# Designing a Minibinder for a Xenorhabdus Acetyltransferase

The target was an acetyltransferase from Xenorhabdus.

Target sequence: MKKLSHTIRKAELKDIEELILLRSRLLDDTHYCYSSHTLEEQKVWKKNYRNWLMDNLNRKEWINILVAENHNDKRLYGCVTGIIDHRAPAQDCLNGLSGWIQSMVVLPELQRSGIGTKLIQQLLMWFLTLEIKKITLQSTVNSEIFYTSVGFLKSDENTFYYMSESP

Starting binder sequence: MKKIFEKVWRVNGKDKYVKVYVARFNGELIAAAFVYEKDEDGEYTEKQFELTVEEAKDEEYIKKRLQ

The two are predicted to dock like this:
Amino acid sequence: MKKLSHTIRKAELKDIEELILLRSRLLDDTHYCYSSHTLEEQKVWKKNYRNWLMDNLNRKEWINILVAENHNDKRLYGCVTGIIDHRAPAQDCLNGLSGWIQSMVVLPELQRSGIGTKLIQQLLMWFLTLEIKKITLQSTVNSEIFYTSVGFLKSDENTFYYMSESP
Amino acid sequence: MKKIFEKVWRVNGKDKYVKVYVARFNGELIAAAFVYEKDEDGEYTEKQFELTVEEAKDEEYIKKRLQ
């Protein structure tokens, strides 16, 4: 019986290349609007992400990246990113802080093992230590049931975006 | 969410500030340690790792894990 013993922990600089690989499952050759479909596009976002990780990982208190590390092979099988947004205060975020969750990936081998739930719950705990009560994310259609099952509520407001081609 | 304990331990010559929490999400108890220590520049860094509920109550286990 293969026992997949994983620990959820904060990412470290040594994880950068595996984080890039994990995130590529969302960003390379997928049908999502943020996907990259040429080798050039893929090289650019990976270079920029690598630089962003080097500049921010363990250096900025407004970012937390959690990973699922397998005890046996020490490889990463999942990740999730939490970001703190600074917004004007409102009743649901009186200190002006809200959380954003992005880049949620669990490798297929573990998608029904509860690792995704653990990643999210550990990230929510981090937000709670900072007294951040409003946490949002953008879910793919295939993931809506998962996020609802862990306690997220679907918004009744639409999201709009604008794409500029300015230099 | 409940803080189980908050302590400062000296581990391998460094002061490590340890906070351990348990929270309930969808009826399930989840635990984690948050560990703060100074880096070479004097800035505090944060580590986070999950714990079982039993591990969250076992200070010797957590201290050993910080070695």
């Amino acid at each position: 019986m293969k026992k997949l013993s994983h620990t959820i922990r904060k990412a470290e600089l040594k994880d950068i290349e595996e984080l890039i690989l994990l995130r590529s499952r969302l960003l390379d050759d997928t049908h999502y609007c943020y996907s990259s479909h040429t080798l050039e596009e893929q090289k650019v976002w990976k270079k920029n992400y690598r630089n962003w990780l080097m500049d921010n990982l363990n250096r900025k208190e407004w970012i937390n990246i959690l990973v699922a590390e397998n005890h046996n092979d020490k490889r990463l099988y999942g990740c999730v990113t939490g970001i703190i947004d600074h917004r004007a205060p409102a009743q649901d975020c009186l200190n002006g802080l809200s959380g954003w969750i992005q880049s949620m990936v669990v490798l297929p081998e573990l998608q029904r093992s509860g690792i995704g739930t653990k990643l999210i719950q550990q990230l929510l705990m981090w937000f709670l230590t900072l007294e951040i009560k409003k946490i949002t994310l953008q879910s793919t259609v295939n993931s809506e049931i998962f996020y609802t099952s862990v306690g997220f509520l679907k918004s009744d407001e639409n999201t709009f975006y604008y794409m500029s081609e300015s230099p | 969410m409940k803080k189980i304990f908050e302590k400062v331990w000296r581990v391998n010559g460094k002061d490590k500030y340890v906070k351990v929490y348990v929270a309930r999400f969808n009826g399930e108890l989840i635990a984690a340690a948050f560990v703060y220590e100074k880096d070479e520049d004097g800035e505090y860094t944060e580590k986070q790792f999950e714990l079982t509920v039993e591990e969250a109550k076992d200070e010797e286990y957590i201290k050993k894990r910080l070695q």

Every structure and binding outcome described here was computed, and none was measured.

## Facing the target helices

Trial 1 changed A to L at position 32, in the binder's third strand, where alanine grazed target Q122 and M125. Relative to the starting design, predicted affinity was lowered. Leucine rested against both residues, but binder A31 and Q48 lost their backbone hydrogen bonds to target Q122 and K10, respectively, and binder F34 left target M125. The added bulk probably displaced its neighbours.

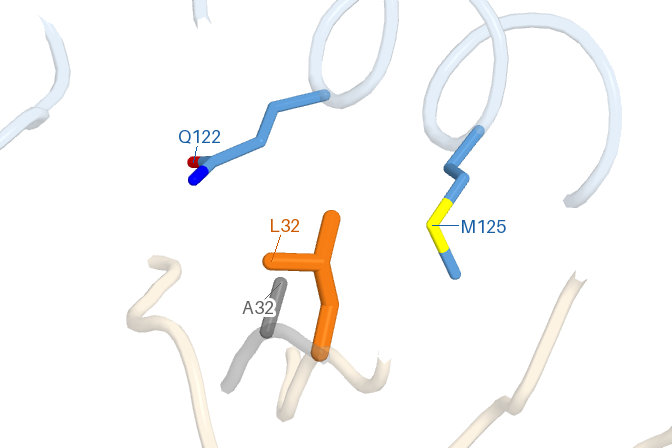
A to L at position 32, with the old side chain gray, the new one orange, and target Q122 and M125 blue. In every panel, a dashed line is a polar contact in that particular model; the text goes by what most predictions agree on, which may be fewer bonds.

Trial 2 changed N to T at position 26, a loop residue that touched target V150 and hydrogen-bonded to the backbone of target S149. The mutation was predicted to leave binding about unchanged, and it was not kept. Threonine retained only the V150 contact, suggesting that the hydrogen bond contributed little.

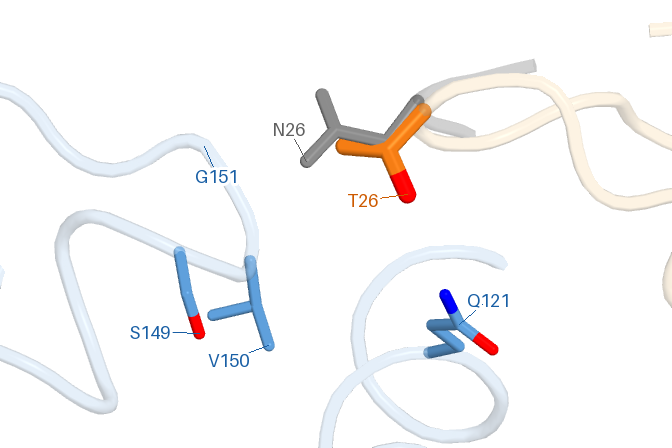
N to T at position 26, beside target S149, V150 and G151.

## The paired strands and the region around target Q122

Trial 3 changed E to V at position 46 and Q to A at position 48, both in the fourth strand. E46 had formed a salt bridge with target K10 and a hydrogen bond to W126. Q48 had paired backbones with target K10, hydrogen-bonded to N64 and Q122, and lain against L66. Modelled binding was far weaker than that of the current lead, still the starting design. No reliable complex emerged. Removing this polar network was a likely cause, although the two mutations could not be judged separately.

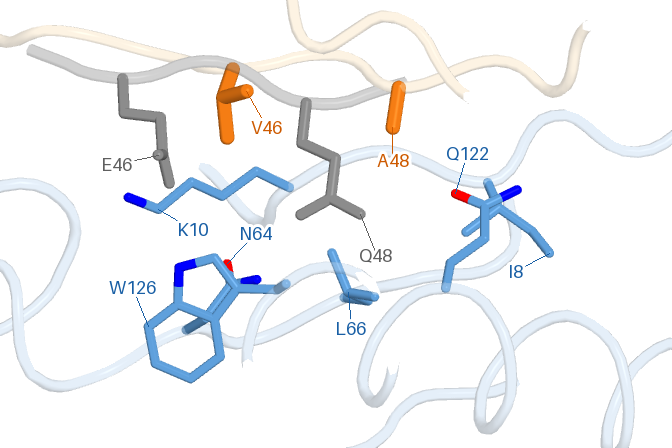
E to V at position 46 and Q to A at position 48, near target K10, N64, Q122 and W126.

Trial 4 changed E to Q at position 50. The glutamate had hydrogen-bonded to the backbone of target I8, touched T7, I8 and Q122, and formed a salt bridge with K118. Predicted affinity fell sharply relative to the current lead, and the binder could not be placed with confidence. Glutamine preserves glutamate's size but removes its charge and adds a hydrogen-bond donor; which difference mattered was unclear.

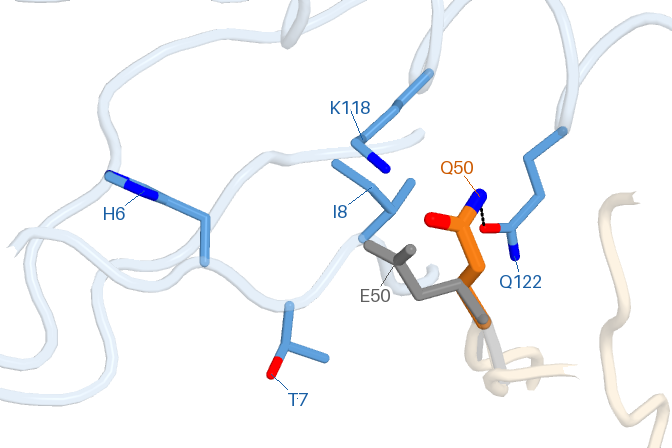
E to Q at position 50, near target T7, I8, K118 and Q122.

Trial 5 changed A to N at position 32, replacing the methyl group that brushed target Q122 and M125. The variant was predicted to be a much poorer binder than the current lead. Its position on the target was uncertain. Asparagine, like leucine, may have been too large here, with the further cost of burying an amide.

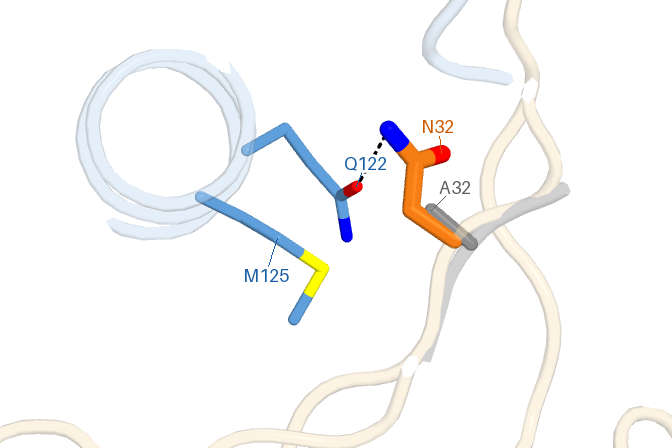
A to N at position 32, beside target Q122 and M125.

Trial 6 changed Y to Q at position 21 and Q to K at position 48. Y21, in the second strand, had leaned on target T129, while Q48 had linked target K10, N64, L66 and Q122. Computed binding was far weaker than that of the current lead, with no dependable binding geometry. Lysine cannot accept hydrogen bonds through its side chain as glutamine can, but losing the tyrosine may also have contributed.

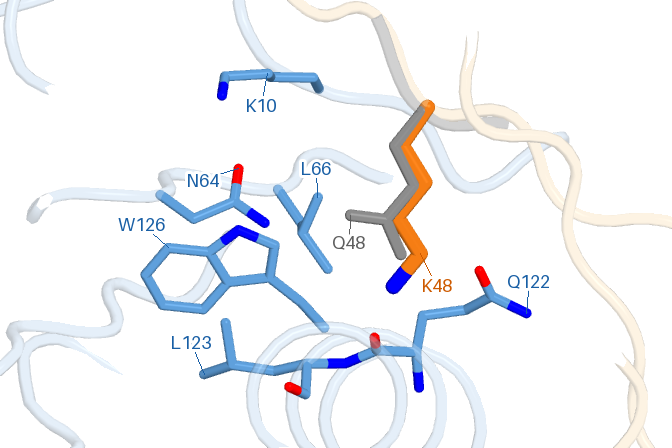
Q to K at position 48, overlaid on the earlier design's pose near target K10, N64, L66 and Q122.

Trial 7 changed A to S at position 32 and L to V at position 51. A32 had lightly touched target Q122 and M125, whereas the loop residue L51 had no persistent target contact. Predicted affinity was raised, and this variant became the current lead. Serine hydrogen-bonded to target Q122 and settled against M125, while V51 stayed out of the interface. A hydroxyl small enough to fit plausibly explained the gain, although neither mutation was tested alone.

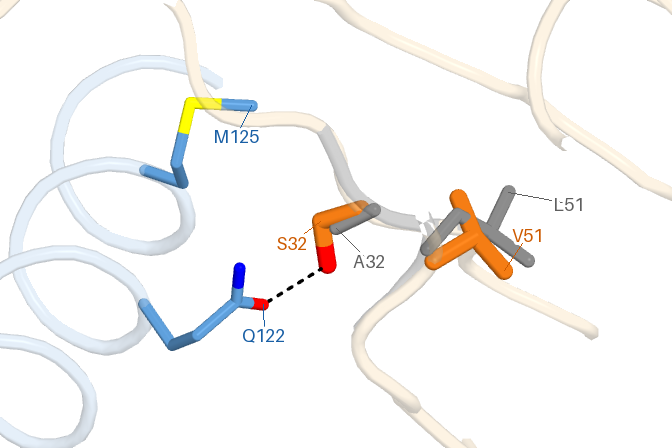
A to S at position 32 and L to V at position 51, with target Q122 and M125.

Trial 8 changed E to S at position 50. In the current lead, this glutamate bonded to the backbone of target I8, touched I8 and Q122, and paired with the charge of K118. The mutation was predicted to make a better binder and was carried forward. Serine kept the I8 and Q122 contacts without the salt bridge. Elsewhere, binder N26 gained contact with target V150, and binder E28 hydrogen-bonded to target Q121. The charge was therefore dispensable, at least in this background. A short side chain may have let the binder settle in a way that the longer glutamine did not.

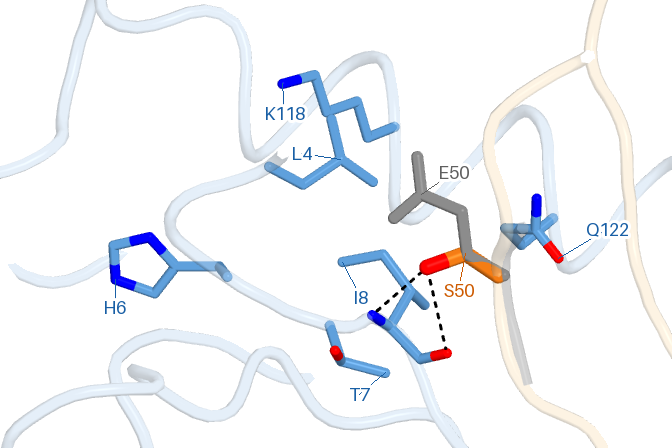
E to S at position 50, near target T7, I8, K118 and Q122.

Trial 9 changed Y to F at position 44, a fourth-strand site without sustained target contact. Modelled binding was on par with that of the current lead, which was retained. Binder Y21 picked up a contact with target M125, but F44 made none, so the missing hydroxyl probably mattered little.

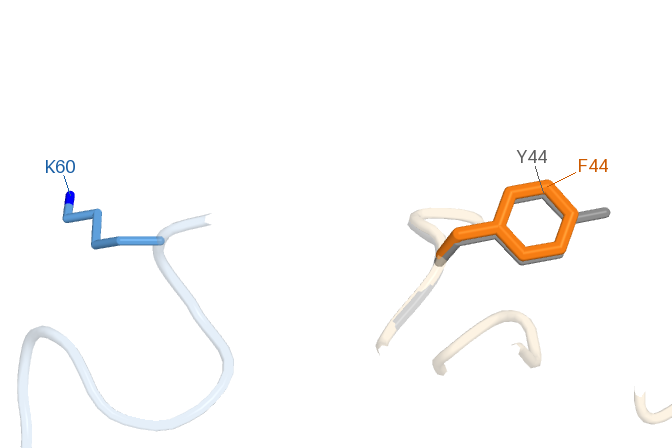
Y to F at position 44, with target K60.

Trial 10 changed Q to V at position 48, where glutamine engaged target K10, N64, L66 and Q122. Relative to the current lead, predicted affinity was greatly lowered. Valine preserved the backbone pairing and rested against K10, but lost the other partners. Although valine suits strands, it apparently lacked the reach and polarity needed here.

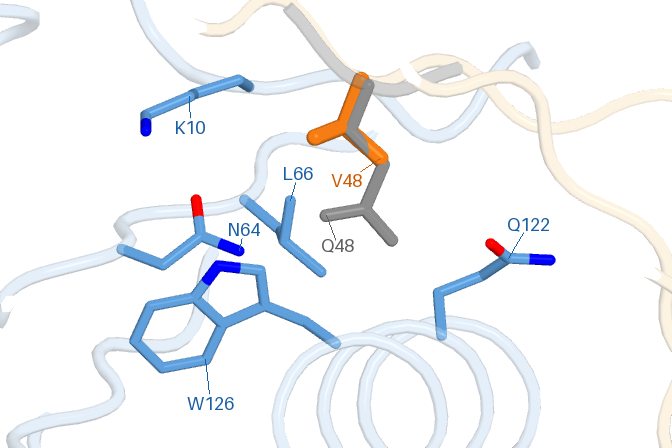
Q to V at position 48, among target K10, N64, L66 and Q122.

Trial 11 changed Q to K at position 48, altering the same network, this time with binder Y21 intact. The variant was predicted to be a far poorer binder than the current lead, and no trustworthy arrangement was found. Length alone thus seemed insufficient. Lysine lacks the amide, and its charge may also have been repelled by target K10.

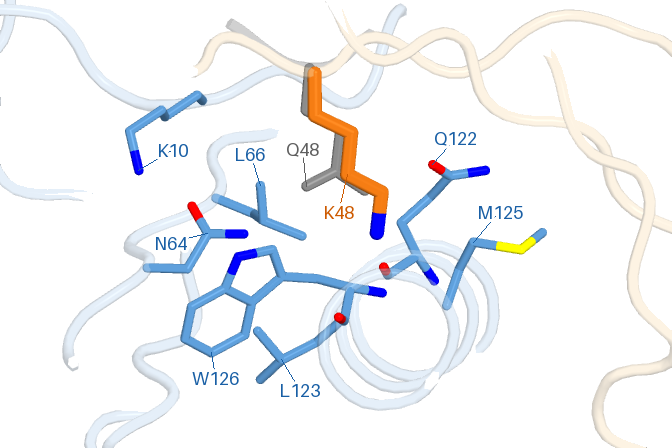
Q to K at position 48, superimposed on the earlier design's pose beside target K10, N64, Q122 and W126.

## The hydrophobic patch and its surroundings

Trial 12 changed F to L at position 25, in the second strand, where the ring lay across target Q121, L124, M125 and L128. Computed binding was stronger, and the variant became the current lead. Leucine kept all those partners except L128. Binder N26 gained contact with target G151, while binder F34 lost target M125. The smaller hydrophobic side chain may have seated the adjoining loop better, though the contacts alone did not clearly explain the gain.

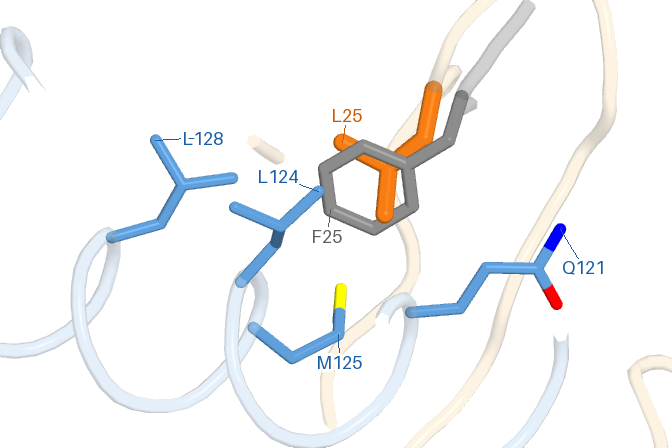
F to L at position 25, with target Q121, L124, M125 and L128.

Trial 13 changed W to F at position 9, in the first strand, and D to N at position 41, in a loop. Neither original residue consistently touched the target. Predicted affinity was neither appreciably raised nor lowered, and the current lead stood. The replacements also stayed clear of the target, which probably explained the result, although binder L25 lost contact with target L124.

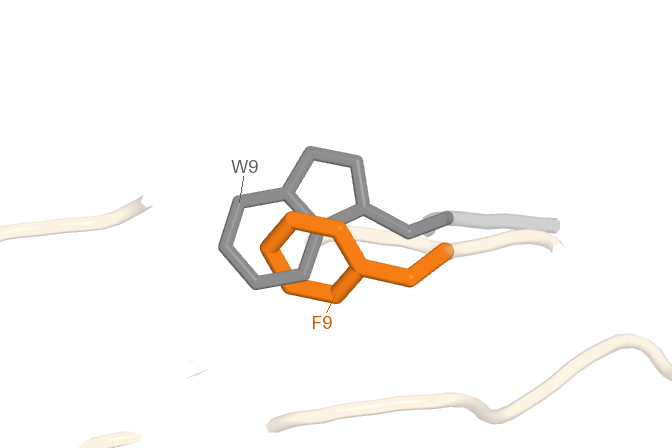
W to F at position 9, with no target residue near enough to draw.

Trial 14 changed T to I at position 45, a fourth-strand residue with no regular target partner. Binding was predicted to remain much the same, and the mutation was not kept. Isoleucine grazed target N58, and binder E46 gained a backbone hydrogen bond to target K10, but these additions apparently counted for little.

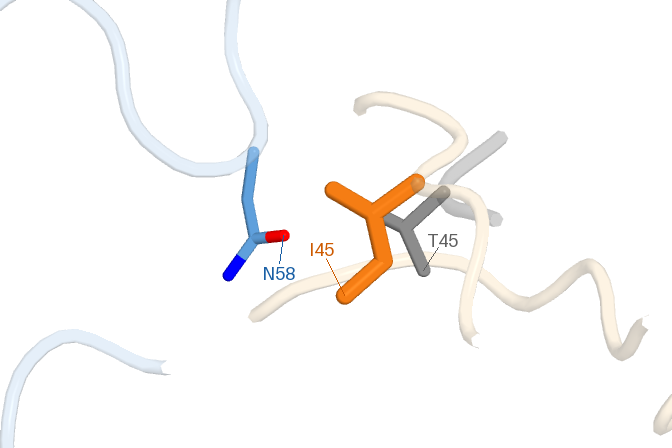
T to I at position 45, beside target N58.

Trial 15 changed I to V at position 30 and Y to K at position 36, both in the third strand. I30 had pressed against target Q121 and M125, while Y36 had no lasting contact. Modelled binding was on par with that of the current lead, so neither mutation was adopted. Valine kept isoleucine's partners, and K36 found none. Binder L25 lost target L124, and binder E46 exchanged its salt bridge to target K10 and its bond to W126 for a backbone hydrogen bond to K10. The E46 side-chain interactions therefore appeared replaceable.

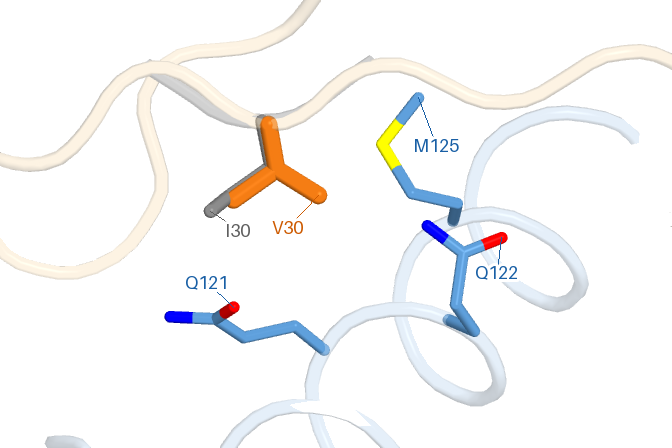
I to V at position 30, near target Q121, Q122 and M125.

Trial 16 changed S to Y at position 32 and Q to Y at position 48. Both original residues had hydrogen-bonded to target Q122, with S32 also contacting target M125, and Q48 target K10, N64 and L66. Predicted affinity dropped far below that of the current lead, and no convincing complex formed. Either ring could have crowded the region around Q122, so the loss could not be assigned to one.

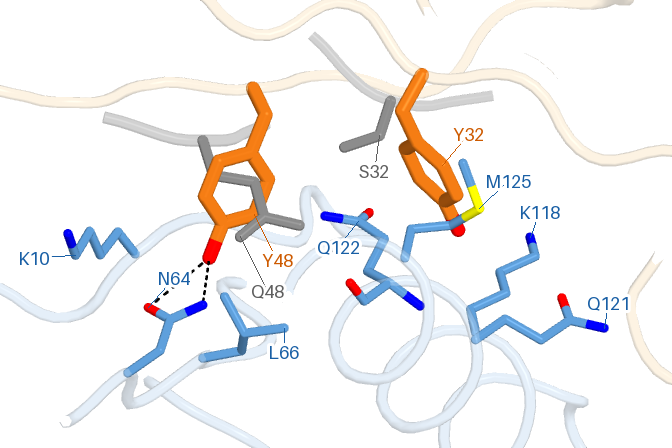
S to Y at position 32 and Q to Y at position 48, among target K10, N64, Q122 and M125.

## The interface as a whole

The best design came from trial 12. It carried F to L at position 25, A to S at position 32, E to S at position 50 and L to V at position 51. Its interface was modelled with confidence, and it was predicted to bind far better than the starting design.

Final binder sequence: MKKIFEKVWRVNGKDKYVKVYVARLNGELIASAFVYEKDEDGEYTEKQFSVTVEEAKDEEYIKKRLQ

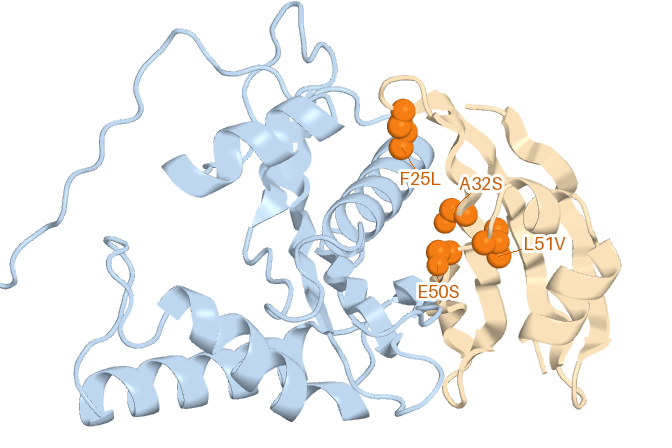
The final complex, with the target pale blue, the binder pale orange, and side chains that differ from the start as orange spheres.

The predictions favored a binder whose fourth strand paired with the target backbone at I8 and K10, with glutamine at position 48 reaching target N64 and Q122. They favored serine at position 50 and a small residue at position 32, where serine, introduced alongside V51, also bonded to target Q122. Against the helical surface from target Q121 to T129, they favored hydrophobic cover: leucine over phenylalanine at position 25, and isoleucine or valine at position 30, with binder M1, Y21, A23 and F34 completing the contact.

The changes to avoid, by the same predictions, were replacing binder Q48, placing larger side chains at position 32 and using glutamine at position 50. Trials confined to positions outside the interface offered no clear predicted benefit.